# Variants of a minibinder against a Streptomyces STAS domain-containing protein

The target is a STAS domain-containing protein from Streptomyces.

Target sequence: MSLDEAVAGCSRHTGRRRLPAAEQPTQAQYEAHGAWVVSARGAYDMNSVEPLADALKDAAEKSPKVVLDASGITFADSTLLSLLILTHQATDFRVAAPTWQVMRLMQLTGVDAFLKVRATVEEAATA

Starting binder sequence: SEKEIALENLKIAEETLEEMKKTKSKKELERLHDRFSYYFGKVLKYVFKNKDKEIFKEVFKVAKEVYARFYPEDLKPFIKAGKDLYKILDN

Here is the predicted structure of the unmutated complex.
Amino acid sequence: MSLDEAVAGCSRHTGRRRLPAAEQPTQAQYEAHGAWVVSARGAYDMNSVEPLADALKDAAEKSPKVVLDASGITFADSTLLSLLILTHQATDFRVAAPTWQVMRLMQLTGVDAFLKVRATVEEAATA
Amino acid sequence: SEKEIALENLKIAEETLEEMKKTKSKKELERLHDRFSYYFGKVLKYVFKNKDKEIFKEVFKVAKEVYARFYPEDLKPFIKAGKDLYKILDN
């Protein structure tokens, strides 16, 4: 009983908040410089990438030119990379302001050689 | 043709790997790795545009050897990324 109470008192499943909701990535969209911009912030992996994938799909339906503002992406893995390639195949896609981690991932796989990557949103949109 | 250009770029990537095997200089290895990465990227551009699974397998094999020999800490993330990229070619 008291062991069960201790376990129940530790119903801090948010104890897995080494993965808490506060670390959930966020996305915003806006139009700028003749492009539809998707701004991404946070850590992206297979468990968190779907809202960004939906945002990029929505953006590609709204405009022939889509820019990902990657300046807020703090972690990424090959799941994000796959999304970038799929988006590139679907529309005129540019990546702006990649963090060191995102740039490293693209360089590791050679993808930066064929994606349009620029230092700022404005440069990416006008490229 | 695009395929002929991709095959020439693949050949250059293969030749660059052979040069990397011969060098003892860290600075020269970094230069050769940059050269390899440039041609590897050009081959991948062709691969994804044309969904050429056979050339993907060939260039991936070369890149895998580069990472296994010279950048082993990157080998696991590279292999995982390659598997995910190959799925794109299937659909």

All structures and outcomes here are computed, so each change in binding is a prediction rather than a measurement.

Variant 1. The starting binder, as the first parent sequence, takes lysine in place of Leu44 in helix 2 and proline in place of Asp84 in helix 4. Leu44 rests against target Phe114, and Asp84 hydrogen-bonds to target Ser78. The variant comes out behind in the prediction, with no reliable placement on the target. A charge at a nonpolar contact or a proline within a helix could each be responsible.

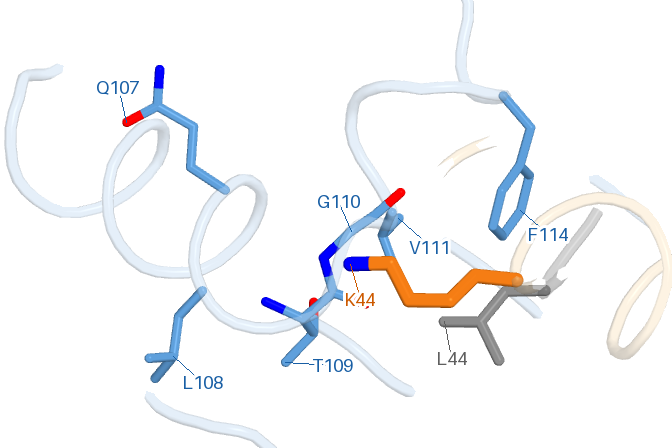
Lysine in place of binder Leu44, overlaid on the parent's pose near target Gly110 and Phe114, with the old side chain gray, the new one orange and target residues blue. Only one of the repeated predictions is pictured each time, with dashes for its possible hydrogen bonds; the text counts only contacts that most of the models share.

Variant 2. Helix 4 has arginine in place of Pro77, which only grazes target Leu108. This scores below the parent sequence. The binding arrangement is uncertain, but a long, positive side chain may be unwelcome near target Leu108 and Arg104.

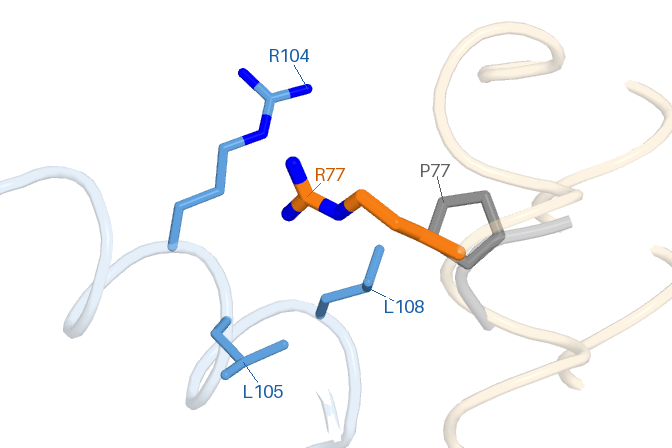
Arginine in place of binder Pro77, with target Arg104, Leu105 and Leu108.

Variant 3. Isoleucine stands in place of Phe78, another helix 4 residue in marginal contact with target Leu108. The replacement is predicted to be harmful. No dependable model of the complex emerges, so contacts cannot explain the result.

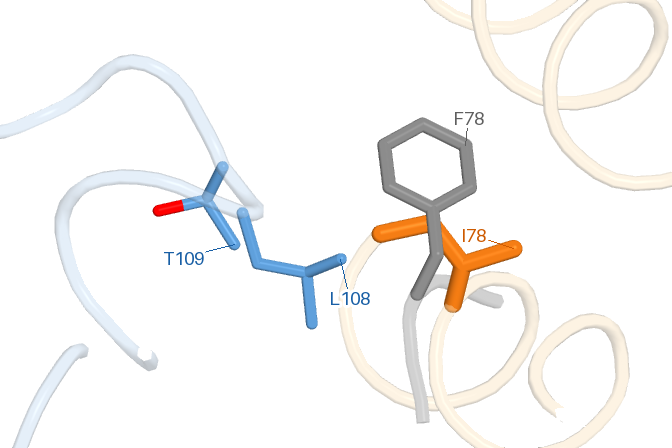
Isoleucine in place of binder Phe78, overlaid on the parent's pose beside target Leu108 and Thr109.

Variant 4. The binder carries arginine in place of Lys45 in helix 2 and threonine in place of Ile88 in helix 4. Lys45 lies against target Phe114, and Ile88 against target Ser82, Ile85 and Leu86. The pair is expected to reduce affinity, and the binder's position becomes uncertain. Threonine may be too polar for this largely hydrophobic patch, though its effect cannot be separated from the arginine's.

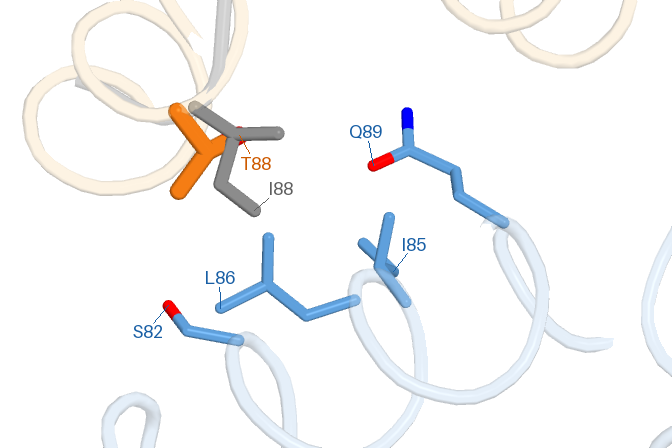
Threonine in place of binder Ile88, overlaid on the parent's pose near target Ser82, Ile85 and Leu86.

Variant 5. Helix 3 has threonine in place of Tyr67, which leans on target Leu108 and hydrogen-bonds to its backbone. The variant scores below the parent sequence and cannot be placed with confidence. Threonine is probably too short to reach as far as the ring does.

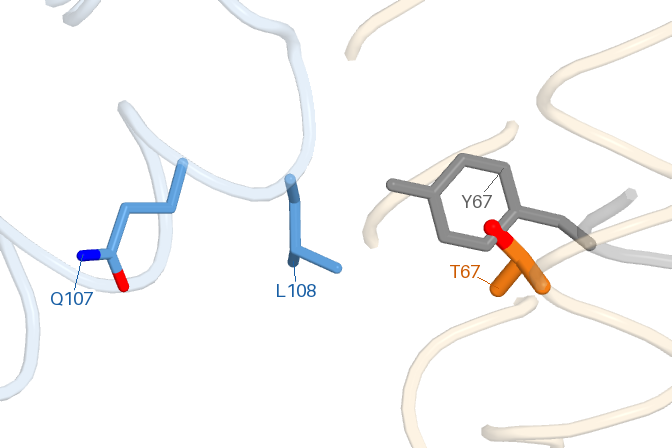
Threonine in place of binder Tyr67, with target Gln107 and Leu108.

Variant 6. The only replacement is asparagine in place of Ile88, the binder's contact with target Ser82, Ile85 and Leu86. It comes out behind in the prediction, so the starting binder remains the parent sequence. Although there is no trustworthy structure to inspect, the result suggests that this patch prefers a nonpolar partner.

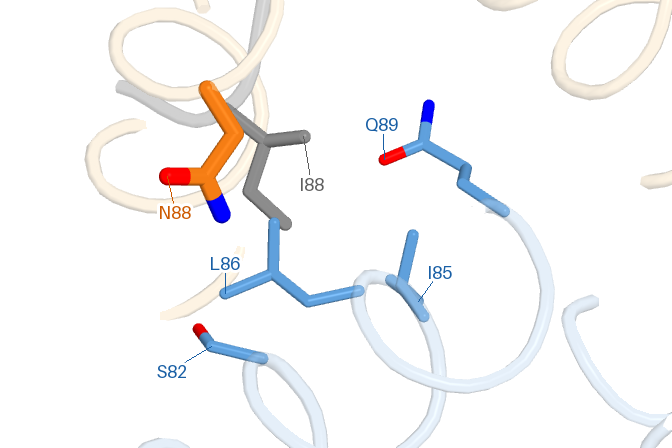
Asparagine in place of binder Ile88, with target Ser82, Ile85 and Leu86.

Variant 7. Helix 2 takes arginine in place of Phe40, whose ring lies over target Thr109 and Gly110. This is expected to enhance affinity greatly, and the variant becomes the parent sequence. Arg40 hydrogen-bonds to the backbone of target Gln107 and Leu108, while binder Phe48 gains contact with target Phe114. Carbonyl oxygens at the end of a helix often lack partners, and arginine probably helps by donating hydrogen bonds that phenylalanine cannot.

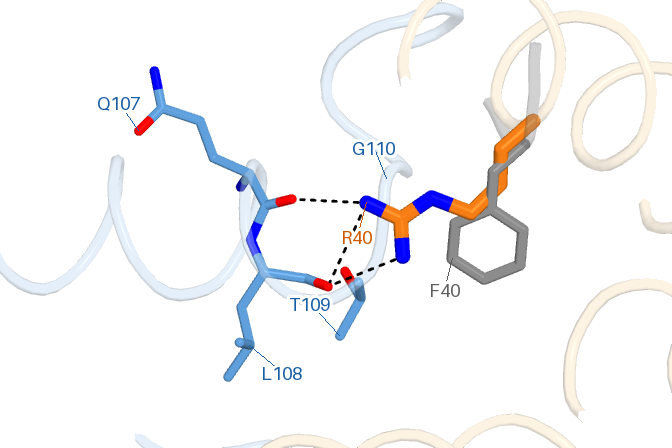
Arginine in place of binder Phe40, with target Gln107, Leu108, Thr109 and Gly110.

Variant 8. The binder has isoleucine in place of Leu44, which now touches target Gly110 and Phe114, and glycine in place of Ile88, which touches target Ser82 and Ile85. Together they are predicted to be harmful. Ile44 only brushes the target, Gly88 makes no lasting contact, and binder Phe48 leaves target Phe114, although binder Leu85 picks up target Ser78. Lost hydrophobic packing at either site is a plausible cause.

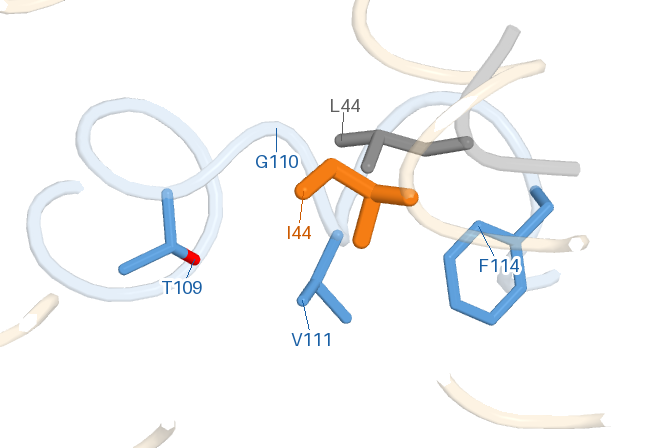
Isoleucine in place of binder Leu44, with target Thr109, Val111 and Phe114.

Variant 9. Helix 4 carries isoleucine in place of Pro77 and valine in place of Ile88. In the parent sequence, Pro77 sits against target Leu108, and Ile88 against target Ser82 and Ile85. The variant comes out ahead in the prediction, and both replacements are kept. Ile77 retains the proline's contact, and Val88 meets target Ser82, Ile85 and Leu86, while binder Leu44 loses target Phe114. Either a more regular helix without proline or a closer fit for valine could account for the gain.

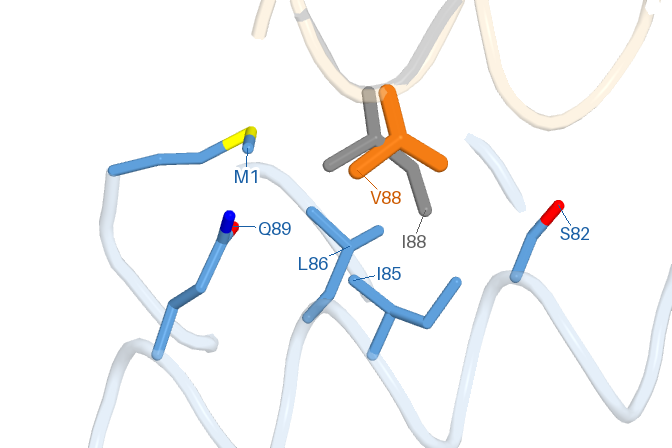
Valine in place of binder Ile88 near target Ser82, Ile85 and Leu86, with the old binder overlaid on the new pose.

Variant 10. The binder takes leucine in place of Tyr67 and tyrosine in place of Ile77. Both old residues touch target Leu108, and Tyr67 also hydrogen-bonds to its backbone. The combination scores below the parent sequence. Leu67 keeps the packing without the bond, while Tyr77 shifts to target Asp77 and Leu105 and bonds to the backbone of target Ala76. These new contacts may not compensate for a looser enclosure of target Leu108, but neither replacement is tested alone.

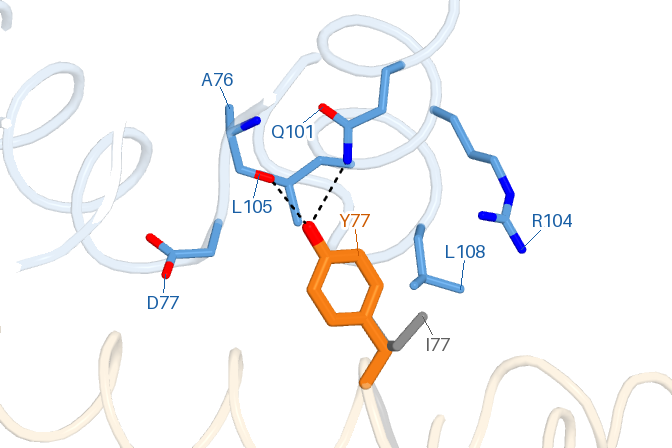
Tyrosine in place of binder Ile77, with target Ala76, Asp77, Leu105 and Leu108.

Variant 11. Helix 2 has isoleucine in place of Gly41, which lies just within reach of target Ala113. The prediction puts this variant far behind. Binder Ile41 and Lys45 both meet that alanine, but binder Phe48, Ile77 and Val88 lose target Ile85, Leu108 and Leu86, respectively. The added bulk seems to act as a wedge between the two surfaces.

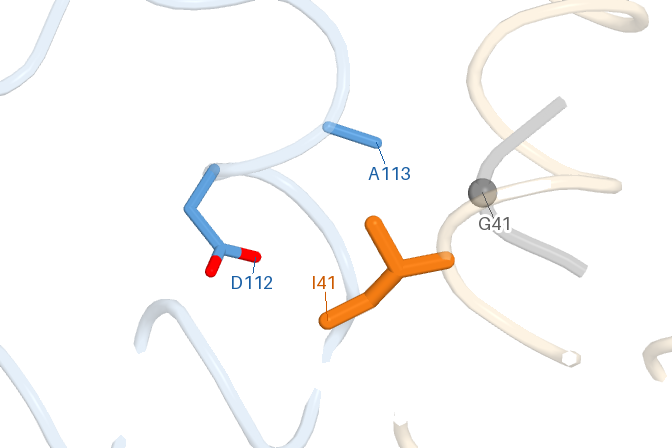
Isoleucine in place of binder Gly41, with target Asp112 and Ala113.

Variant 12. Lysine stands in place of binder Arg40, which bonds to the backbone of target Gln107 and Leu108. The replacement is expected to reduce affinity sharply. Lys40 keeps only the bond to target Leu108, and binder Phe78 loses its packing against that residue. Positive charge alone appears insufficient, probably because arginine's broad guanidinium group spans two carbonyls more readily than a single amine does.

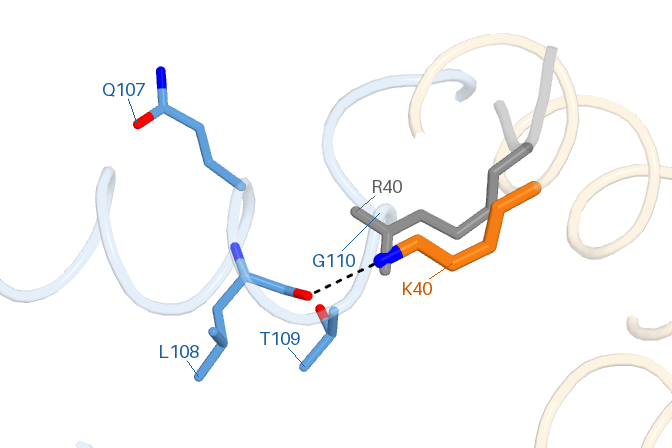
Lysine in place of binder Arg40, with target Gln107 and Leu108.

Variant 13. The binder has glutamate in place of Arg40, the partner of target Gln107 and Leu108, and valine in place of Asn91, a terminal loop residue with no stable target contact. This scores far below the parent sequence. Glu40 merely skims target Thr109 and Gly110, and Val91 stays unengaged. Glutamate is the likelier cause, since it cannot donate hydrogen bonds to carbonyls, though the valine may contribute.

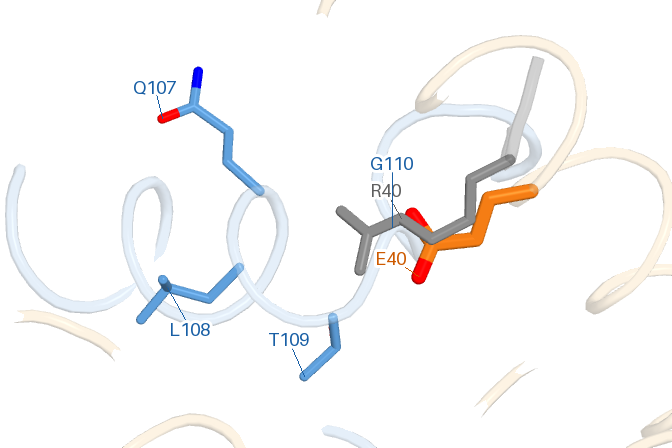
Glutamate in place of binder Arg40, with target Gln107, Leu108, Thr109 and Gly110.

Variant 14. The binder ends with phenylalanine in place of Asn91, which has no regular partner on the target. The replacement is predicted to be harmless but offers no clear advantage, and the parent sequence stands. Phe91 makes only glancing contact with target Leu86, perhaps because the chain end is too mobile to hold the ring there.

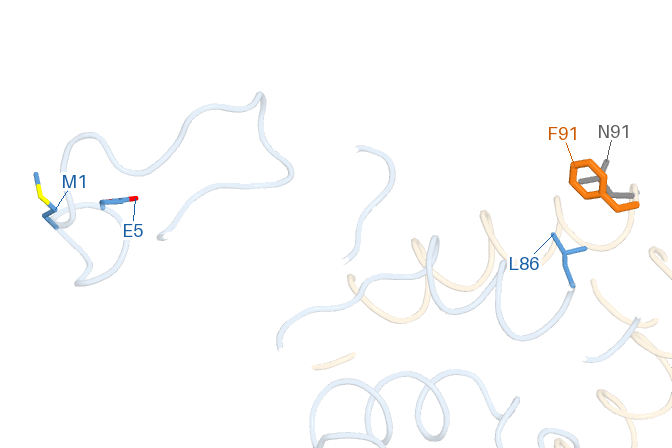
Phenylalanine in place of binder Asn91, with target Met1, Glu5 and Leu86.

Variant 15. Helix 4 again takes isoleucine in place of Phe78, which now rests against target Leu108. The variant scores above the parent sequence and succeeds it. Ile78 keeps that contact, binder Lys80 gains a salt bridge to target Asp77 and a hydrogen bond to target Ser78, and binder Ala81 takes over from binder Leu85 against target Thr109. Binder Tyr67 loses its hydrogen bond. The smaller side chain may let helix 4 settle differently. Since the same replacement falls behind in variant 3, its benefit apparently depends on one or more of binder Arg40, Ile77 and Val88.

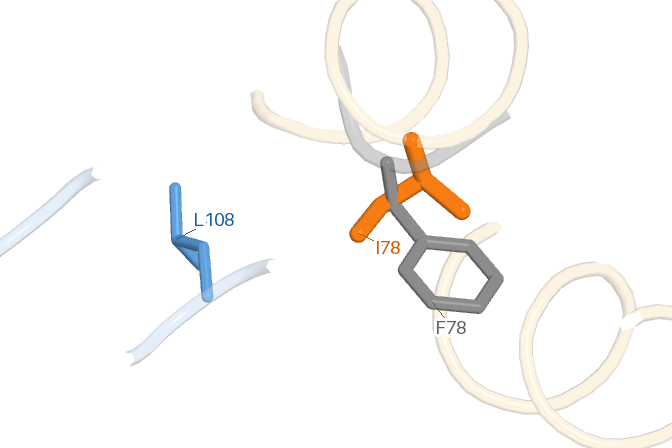
Isoleucine in place of binder Phe78, with target Leu108.

Variant 16. Helix 4 has leucine in place of Val88, which touches target Ser82, Ile85 and Leu86, and isoleucine in place of Leu89, which has no persistent target contact. The pair is predicted to be very harmful. Leu88 meets the same three residues and Ile89 stays clear of the target, but binder Asp84 loses a backbone hydrogen bond with target Ser82. Altered side-chain shapes may shift the helix, though the contacts explain little of so large a drop.

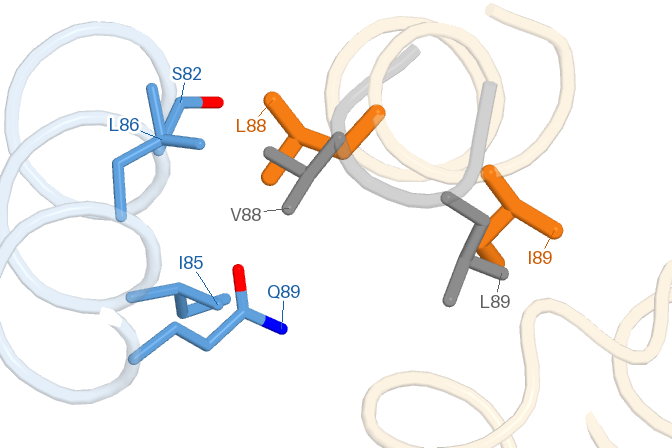
Leucine in place of binder Val88 and isoleucine in place of binder Leu89, with target Ser82, Ile85 and Leu86.

The best design overall is variant 15, which scores far above the starting binder and differs from it at Arg40, Ile77, Ile78 and Val88.

Final binder sequence: SEKEIALENLKIAEETLEEMKKTKSKKELERLHDRFSYYRGKVLKYVFKNKDKEIFKEVFKVAKEVYARFYPEDLKIIIKAGKDLYKVLDN

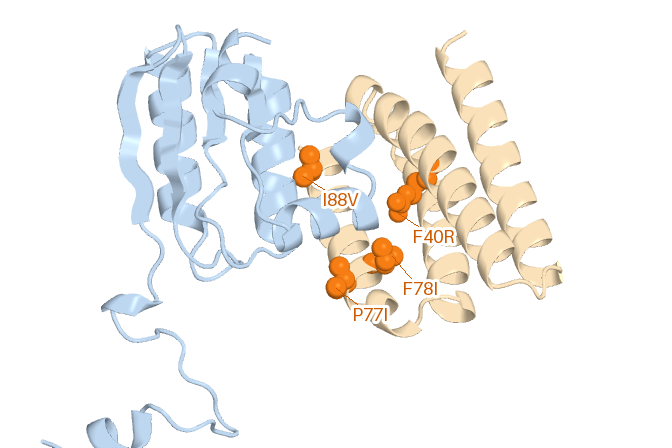
The final complex, with the target pale blue, the binder pale orange and side chains that differ from the start as orange spheres.

Against this target, the predictions most clearly favor arginine at binder position 40, where it bonds to the backbone of target Gln107 and Leu108. They also favor enclosing target Leu108 with binder Tyr67, Ile77 and Ile78, although isoleucine at 78 helps only in the later background. A second, largely hydrophobic area pairs binder Phe48, Leu85 and Val88 with target Ile85 and its neighbors, and binder Lys45 and Phe48 with target Phe114. Polar contacts complete the modelled interface: binder Asp74 and Lys80 form salt bridges with target Arg104 and Asp77, respectively, and binder Asp84 hydrogen-bonds to target Ser78.

On the binder, the predictions argue against lysine at 40, bulk at 41, a short side chain such as threonine at 67, arginine at 77 and a polar residue such as asparagine at 88. Glutamate at 40, lysine or isoleucine at 44, proline at 84, and threonine, glycine or leucine at 88 also look unfavorable, though that evidence comes only from paired replacements.